Q: A lysine on a loop marks one end of a binding site on a putative LytTR family DNA-binding protein from Flavihumibacter petaseus. The binder is a nanobody, numbered sequentially rather than by an antibody scheme.

Target: MTVNRLIYFWVDRELIGVDPAHIIVLQADKAYTIVHLISNTSFQANGTLNTVLNKLPPDVFIRVHRSFAVALPYILKVNKKFVTMGKTDIAVGAQYYPDLVSKLAIIV

Starting nanobody: QVQLQESGGGLVQPGGSLRLSCAASGSISDYLAMGWYRQPPGKQREWVATIFATGIIFYADSVKGRFAISRDNAKNTVYLQMNDLKPEDTAVYYCNANDLFDSSWGQGTQVTVSS

Structure prediction before any mutation:
């Protein structure tokens, strides 16, 4: 998928432009959000996880835990307790599981 | 932690090609992503290319159309095919295995593009 417009995050006193296709995981950190990128880097953005998610494509980013949202294209496995994106599992909060499953393309 | 060893660097003329290899001591198929990075002389390390476990691939703008990342999970090896090399591609190239909150780095291989 091609994304033609940058999304800007406040980082300290600057606006940092990011291609949303480059975002893998968003992690809550108190009043801030840590943005994890495809380049194996991260930055701390002003704004809570909910605030950040409201500005991102809702069909690409999904909250899976009170502290985590993930980009759907990078998910390998999902069950009621975990999302697997690499060797490390991300816990799925029970209240987030139904919405997560609704966003998956499941073959019956 | 996986141990990574890069190879295939060397001296090449502008316009030339090189293929870098990154041999892993264990399975690479479960990592979130494998990637290539480079550190030009006197500069900070910069991102070059990433291949995800899902098969998604990204390149830095400076190398798009010239470089190709690939992997062979059976051999636990990641490759970087570098074509149409330019003097600005001169750097130490590093392989990386990324697992979201942790990563492993190789020791690097020198690539020099010079007349």
């Amino acid at each position: 998928m091609t994304v033609n417009r940058l999304i800007y995050f406040w980082v300290d006193r600057e606006l940092i432009g990011v291609d949303p296709a480059h975002i893998i995981v968003l992690q809550a950190d108190k009043a801030y959000t840590i943005v994890h990128l495809i380049s194996n880097t991260s930055f701390q953005a002003n704004g809570t996880l909910n605030t950040v998610l409201n500005k991102l494509p809702p069909d690409v980013f999904i909250r899976v835990h009170r502290s985590f949202a993930v980009a759907l294209p990078y998910i390998l496995k999902v069950n009621k307790k975990f999302v697997t994106m690499g060797k490390t599992d991300i816990a799925v909060g029970a209240q987030y599981y139904p919405d997560l499953v609704s966003k998956l393309a499941i073959i019956v | 932690q996986v141990q990574l060893q890069e190879s295939g660097g060397g001296l090449v003329q502008p316009g030339g090609s090189l293929r870098l290899s990154c041999a892993a001591s264990g399975s690479i198929s479960d990592y979130l992503a494998m990637g290539w990075y480079r550190q030009p002389p006197g500069k900070q390390r910069e991102w070059v290319a990433t291949i995800f476990a899902t098969g998604i691939i990204f390149y830095a703008d400076s190398v798009k159309g010239r470089f190709a990342i690939s992997r062979d999970n059976a051999k636990n090896t990641v490759y970087l095919q570098m074509n149409d090399l330019k003097p600005e591609d001169t750097a130490v190239y590093y392989c990386n295995a990324n697992d979201l909150f942790d990563s492993s780095w190789g020791q690097g291989t020198q690539v020099t593009v010079s007349s």

How do they meet?

A: That lysine, K87, touches the binder's CDR1 and CDR3. CDR2 covers target I24, I38, Y74 and L76, while the framework and CDR3 meet target S39 and N40. All structures and binding effects here come from prediction, not laboratory tests.

Q: How does N98Q, in CDR3, stack up against the starting design?

A: Ahead in predicted binding, so it becomes the working design. Glutamine still rests against target N40 but loses asparagine's hydrogen bond. Binder S103 now bonds to N40 and binder L100 reaches target M85, so the gain may be indirect.

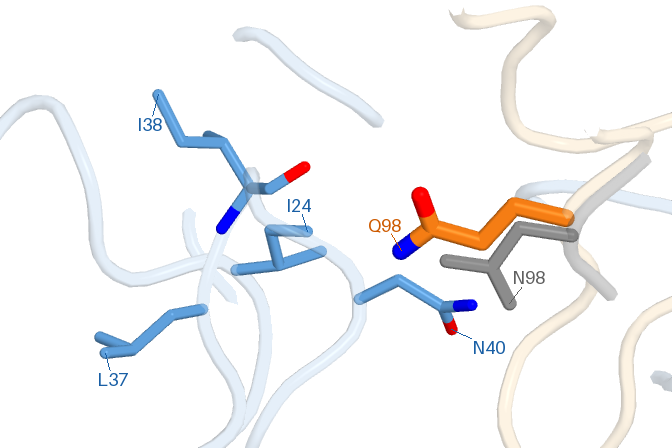
N98Q near target I24, L37, I38 and N40, with the old side chain gray, the new one orange and the target blue. These views use one predicted model apiece and draw its polar contacts as dashes; the discussion ignores those that don't recur across predictions.

Q: Does F58H, in CDR2, weaken or strengthen the association?

A: Neither, as modelled, so F58 stays. Histidine keeps target I38 and trades contact with target A21 and H22 for a hydrogen bond to target Y74, apparently an even exchange.

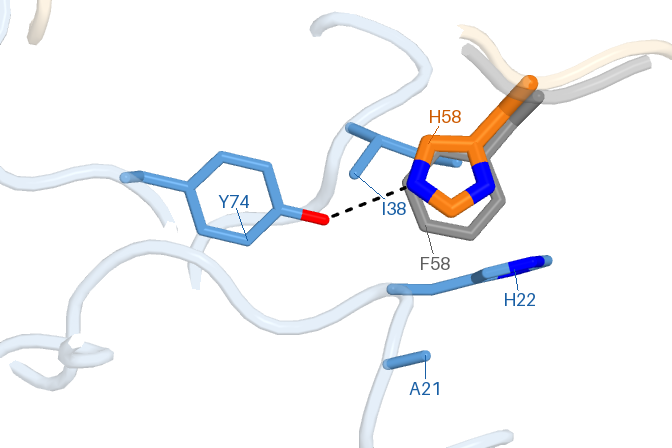
F58H with target A21, H22, I38 and Y74.

Q: Describe how L32T, in CDR1, binds compared with the working design.

A: Just as well, by prediction, and it is not kept. Leucine touches target I24 and M85. The smaller threonine loses I24 but hydrogen-bonds to the M85 backbone, which may compensate.

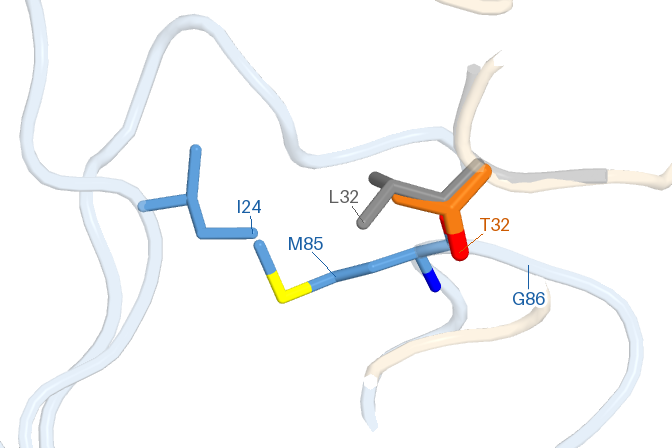
L32T with target I24, M85 and G86.

Q: Claim: T50P+F52M+D99Q, spanning CDR2 and CDR3, is a better binder. Agree?

A: Disagree; it is predicted to bind far worse. P50 loses threonine's faint touch on target I38, M52 lacks phenylalanine's contact with target I24, and Q99 loses aspartate's hydrogen bonds to target K87 and T88. Those bonds are plausible culprits, but the mutations cannot be separated here.

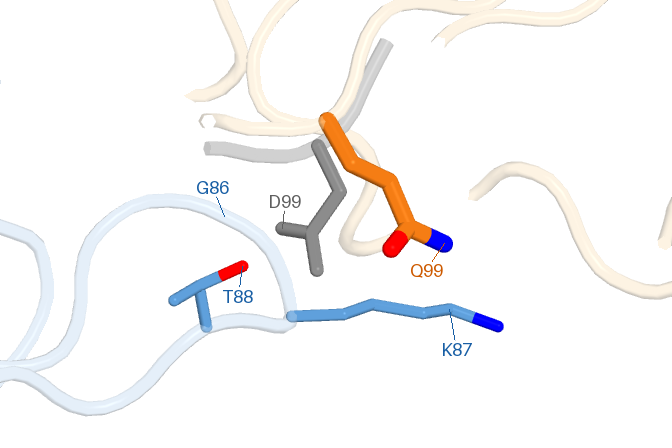
D99Q with target G86, K87 and T88.

Q: Does Y31D, in CDR1, outperform the working design?

A: No, it underperforms in the prediction. Tyrosine lies against target K87, while aspartate forms a salt bridge with it. Pairing charges may not repay the cost of shedding water, and the binder's L100 and S103 also lose their holds on target M85 and N40.

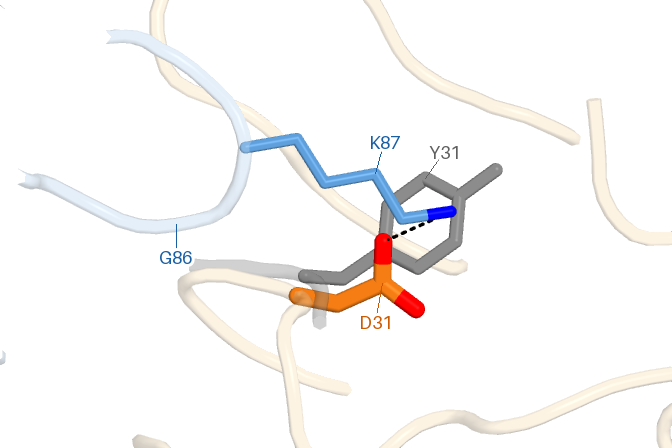
Y31D with target G86 and K87.

Q: Is S103E, in CDR3, neutral for binding?

A: Yes, computationally, and serine stays. Both side chains hydrogen-bond to target N40. Binder L32 and L100 lose some hydrophobic contact at no evident cost.

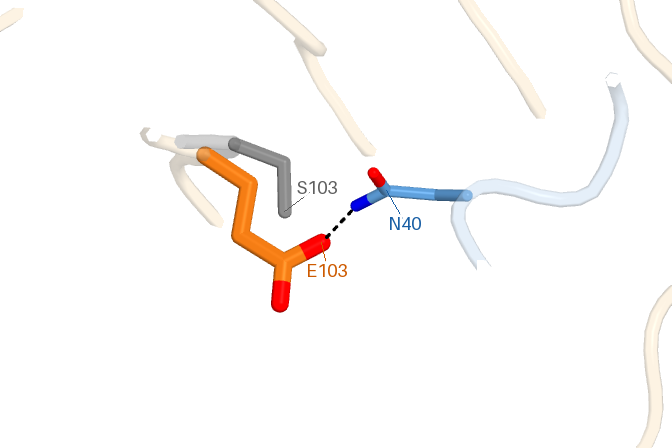
S103E with target N40.

Q: Where does T50V, in CDR2, stand?

A: Ahead in predicted binding, and it joins the working design. Threonine only grazes target I38, whereas valine sits against it. Replacing a hydroxyl with a methyl probably suits this hydrophobic neighbor. Binder N96 also gains a hydrogen bond to target N40.

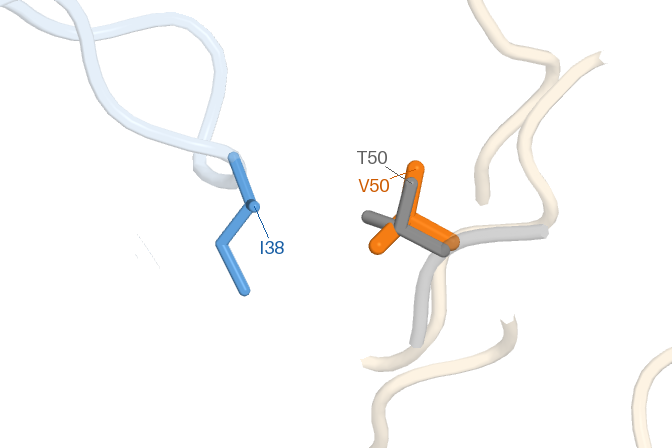
T50V with target I38.

Q: With V50 present, does F58H strengthen or weaken binding?

A: Again neither is predicted, so F58 remains. Histidine keeps target A21 and I38, loses H22, and hydrogen-bonds to Y74 where phenylalanine simply leans on it.

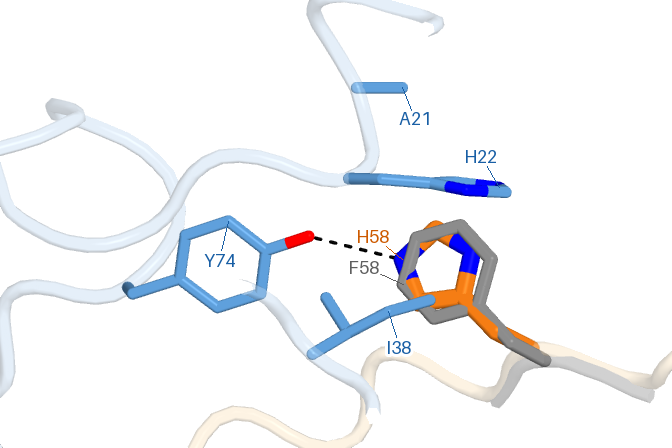
F58H in the V50 design, with target A21, H22, I38 and Y74.

Q: How does S103F bind by comparison?

A: More weakly, as computed. The ring touches target N40 but cannot replace serine's hydrogen bond, and binder Y37 loses contact with N40. Since glutamate is tolerated, a polar partner seems preferable here.

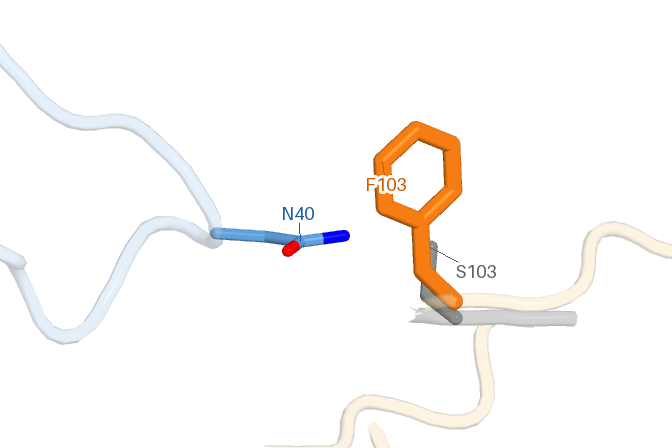
S103F with target N40.

Q: Claim: T54L+L100F+S103Y, across CDR2 and CDR3, binds better. Agree?

A: Disagree; predicted binding is far worse. L54 loses threonine's hydrogen bond to the target P73 backbone, and Y103 loses serine's to target N40. F100 leaves target T88 and spreads onto I24, V25 and M85, while binder F101 loses target H36. The added hydrophobic contact does not rescue the combination, and no single mutation can be blamed.

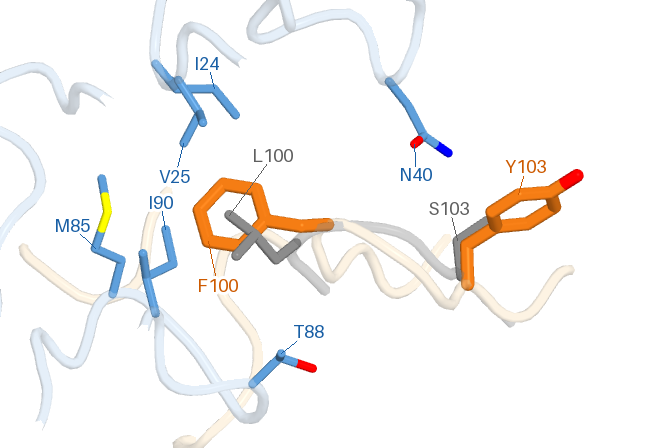
L100F+S103Y with target I24, V25, N40, M85, T88 and I90.

Q: Does Y31Q+A53G+S103H, touching all three CDRs, outperform the working design?

A: No, it falls far behind in the prediction. Q31 keeps contact with target K87, but G53, lacking alanine's methyl, hardly reaches target L76. H103 touches target N40 without serine's hydrogen bond.

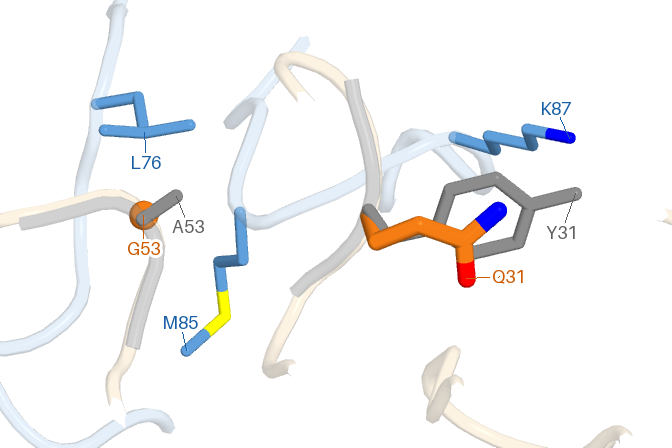
Y31Q+A53G with target L76, M85 and K87.

Q: Is Y31Q alone neutral?

A: Yes, as modelled, and it is not adopted. Glutamine lies against target K87 as tyrosine does. That points to A53G, S103H or the combination as the source of the previous loss.

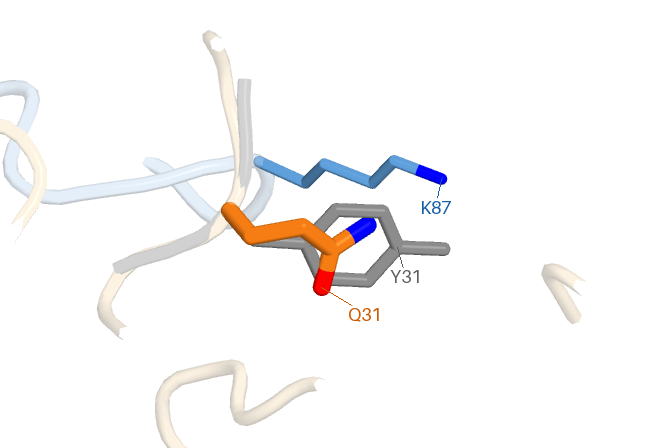
Y31Q with target K87.

Q: How does F52M alone compare?

A: It comes out ahead in predicted binding and is carried forward. Methionine touches the same target I24, I38 and Y74, and binder W47 gains target H22, although binder T54 and N96 lose hydrogen bonds. A flexible chain may fit this patch better than a rigid ring, though the contacts hardly settle it. The earlier loss with F52M therefore probably involves T50P or D99Q.

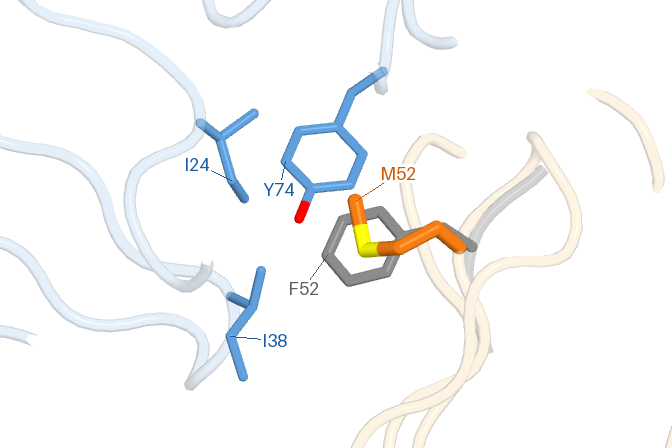
F52M with target I24, I38 and Y74.

Q: Does F58I strengthen or weaken the association?

A: It is predicted to weaken it. Isoleucine keeps target I38 but loses A21, H22 and Y74. Unlike histidine, it offers no hydrogen bond in return.

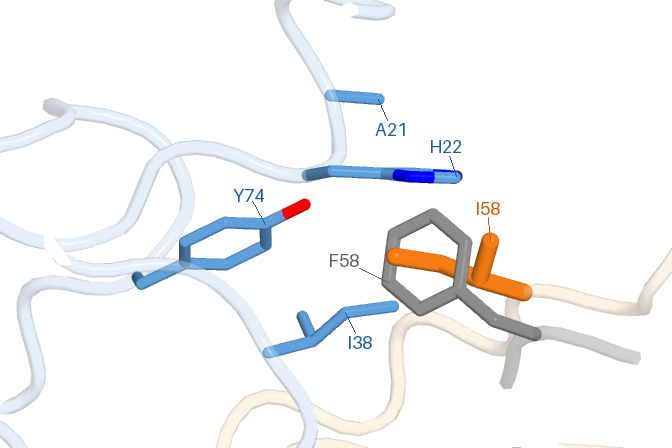
F58I with target A21, H22, I38 and Y74.

Q: Describe how Y31K binds.

A: More weakly than the working design, by prediction. Replacing tyrosine puts a positive charge beside target K87, and binder D99 loses its hydrogen bonds to target T88. Repulsion is plausible, though aspartate's result suggests that either charge is unwelcome.

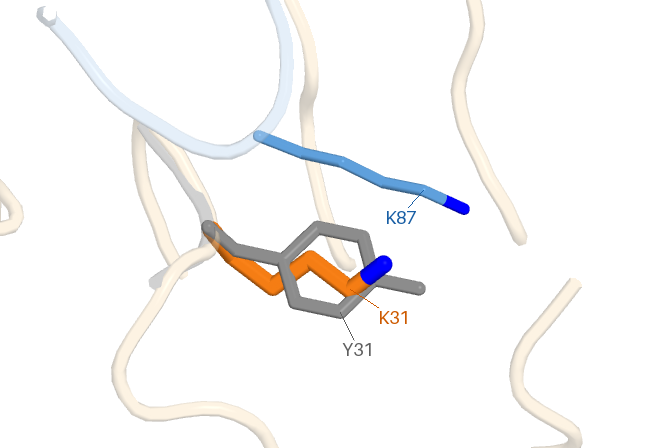
Y31K with target K87.

Q: Claim: Y31I is a better binder. Agree?

A: Disagree; it is computed to be about equal, so tyrosine stays. Isoleucine also rests on target K87, suggesting that an uncharged side chain suffices. Backbone hydrogen bonds gained by binder T54 and Q98 bring no clear benefit.

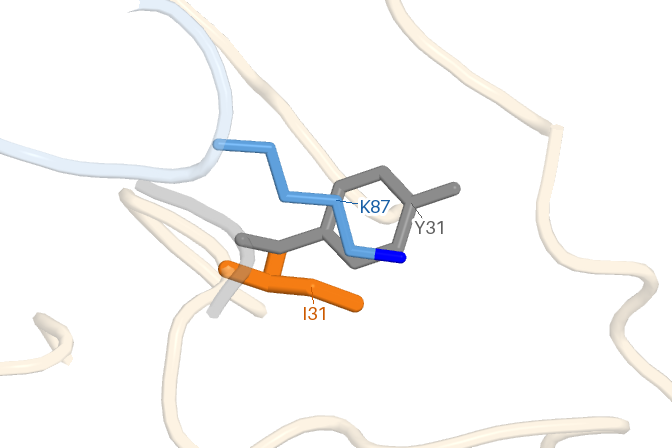
Y31I with target K87.

Q: Does L32M+F58H+N96Y, spread over the three CDRs, outperform the working design?

A: Yes, in the prediction, and all three are kept. M32 retains target I24 and M85, while H58 gives up target A21 and H22 and hydrogen-bonds to Y74. In CDR3, N96 scarcely reaches target N40, but Y96 lies against S39 and N40 and bonds to the I38 backbone. Binder W105 also reaches N40, while binder S103 loses its bond there. Y96 is a tempting explanation, but no variant isolates it.

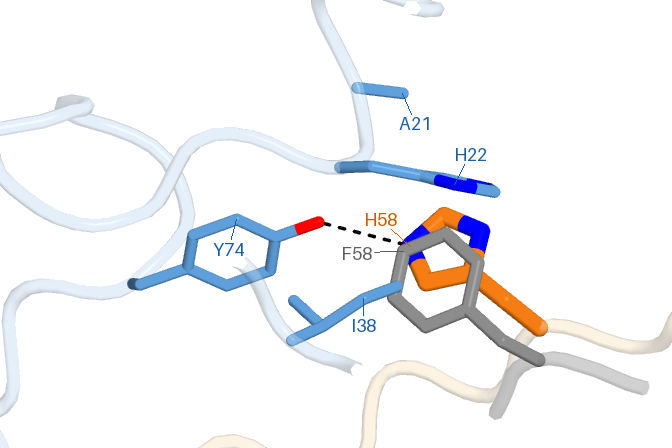
F58H with target A21, H22, I38 and Y74.

Q: Is Q98W neutral?

A: No, it is predicted to be highly detrimental. Glutamine now hydrogen-bonds to the backbone of target L37 and N40. Tryptophan loses those bonds while reaching target I24 and H36, and binder W47 loses target I38. The bulky ring probably disturbs a spot suited to a slim amide.

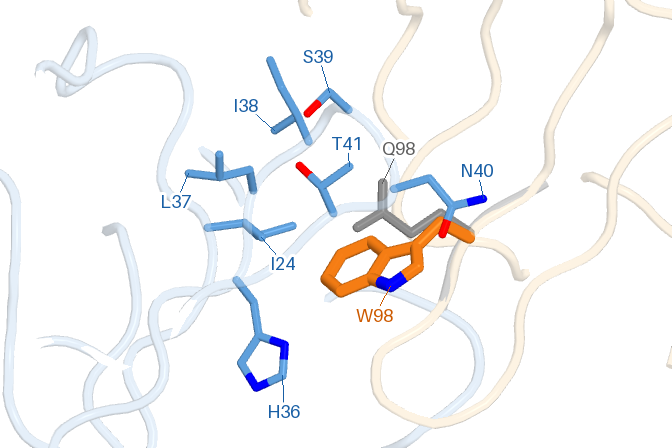
Q98W with target I24, H36, L37, I38, S39, N40 and T41.

Q: How does Y31K+I56A+Y96T, again across the three CDRs, stack up?

A: Far behind in predicted binding, with no reliable pose from which to read new contacts. It replaces Y31, now hydrogen-bonded to target K87, I56, which covers target P73 and Y74, and Y96, which lies along target I38 to N40. Y31K is unfavorable alone, but each mutation's share here is unknown.

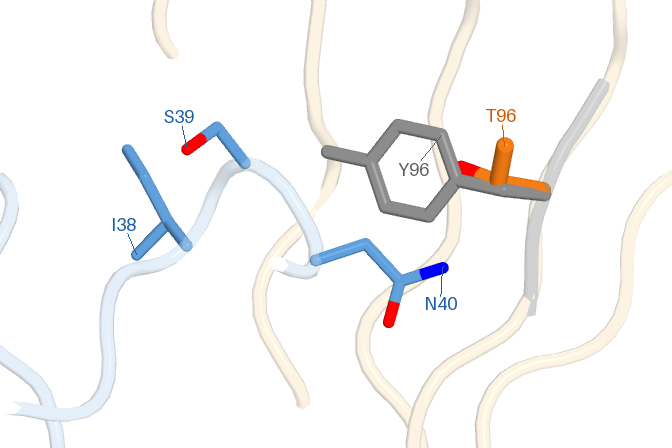
Y96T, with the variant overlaid on the earlier design's pose, near target I38, S39 and N40.

Q: Which design is best overall?

A: The one carrying L32M+T50V+F52M+F58H+N96Y+N98Q. It is predicted to bind far better than the start, with a confidently modelled interface.

Final nanobody: QVQLQESGGGLVQPGGSLRLSCAASGSISDYMAMGWYRQPPGKQREWVAVIMATGIIHYADSVKGRFAISRDNAKNTVYLQMNDLKPEDTAVYYCYAQDLFDSSWGQGTQVTVSS

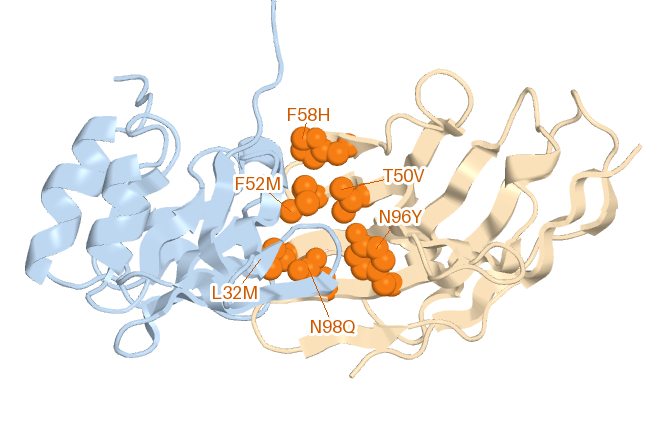
The final complex, with the target pale blue, the binder pale orange and side chains differing from the start as orange spheres.

Q: What does this target want from a binder?

A: The predictions favor hydrophobic side chains over target I24, I38 and Y74, particularly binder V50 and M52. Binder position 58 accepts phenylalanine or histidine, both of which can reach Y74, while isoleucine falls short.

Around target L37 to N40, they favor side chains able to hydrogen-bond: glutamine at binder 98 and, less certainly, tyrosine at 96. Binder 103 takes serine or glutamate.

Beside target K87, they favor an uncharged residue at binder 31. Binder D99, bonded to target K87 and T88, also looks worth keeping, as do binder A53, T54, I56 and L100, though these are only changed in combinations.

The predictions argue against either charge at binder 31, tryptophan at 98 and rings at 103. A new salt bridge or a wider hydrophobic footprint is not enough by itself to improve predicted binding.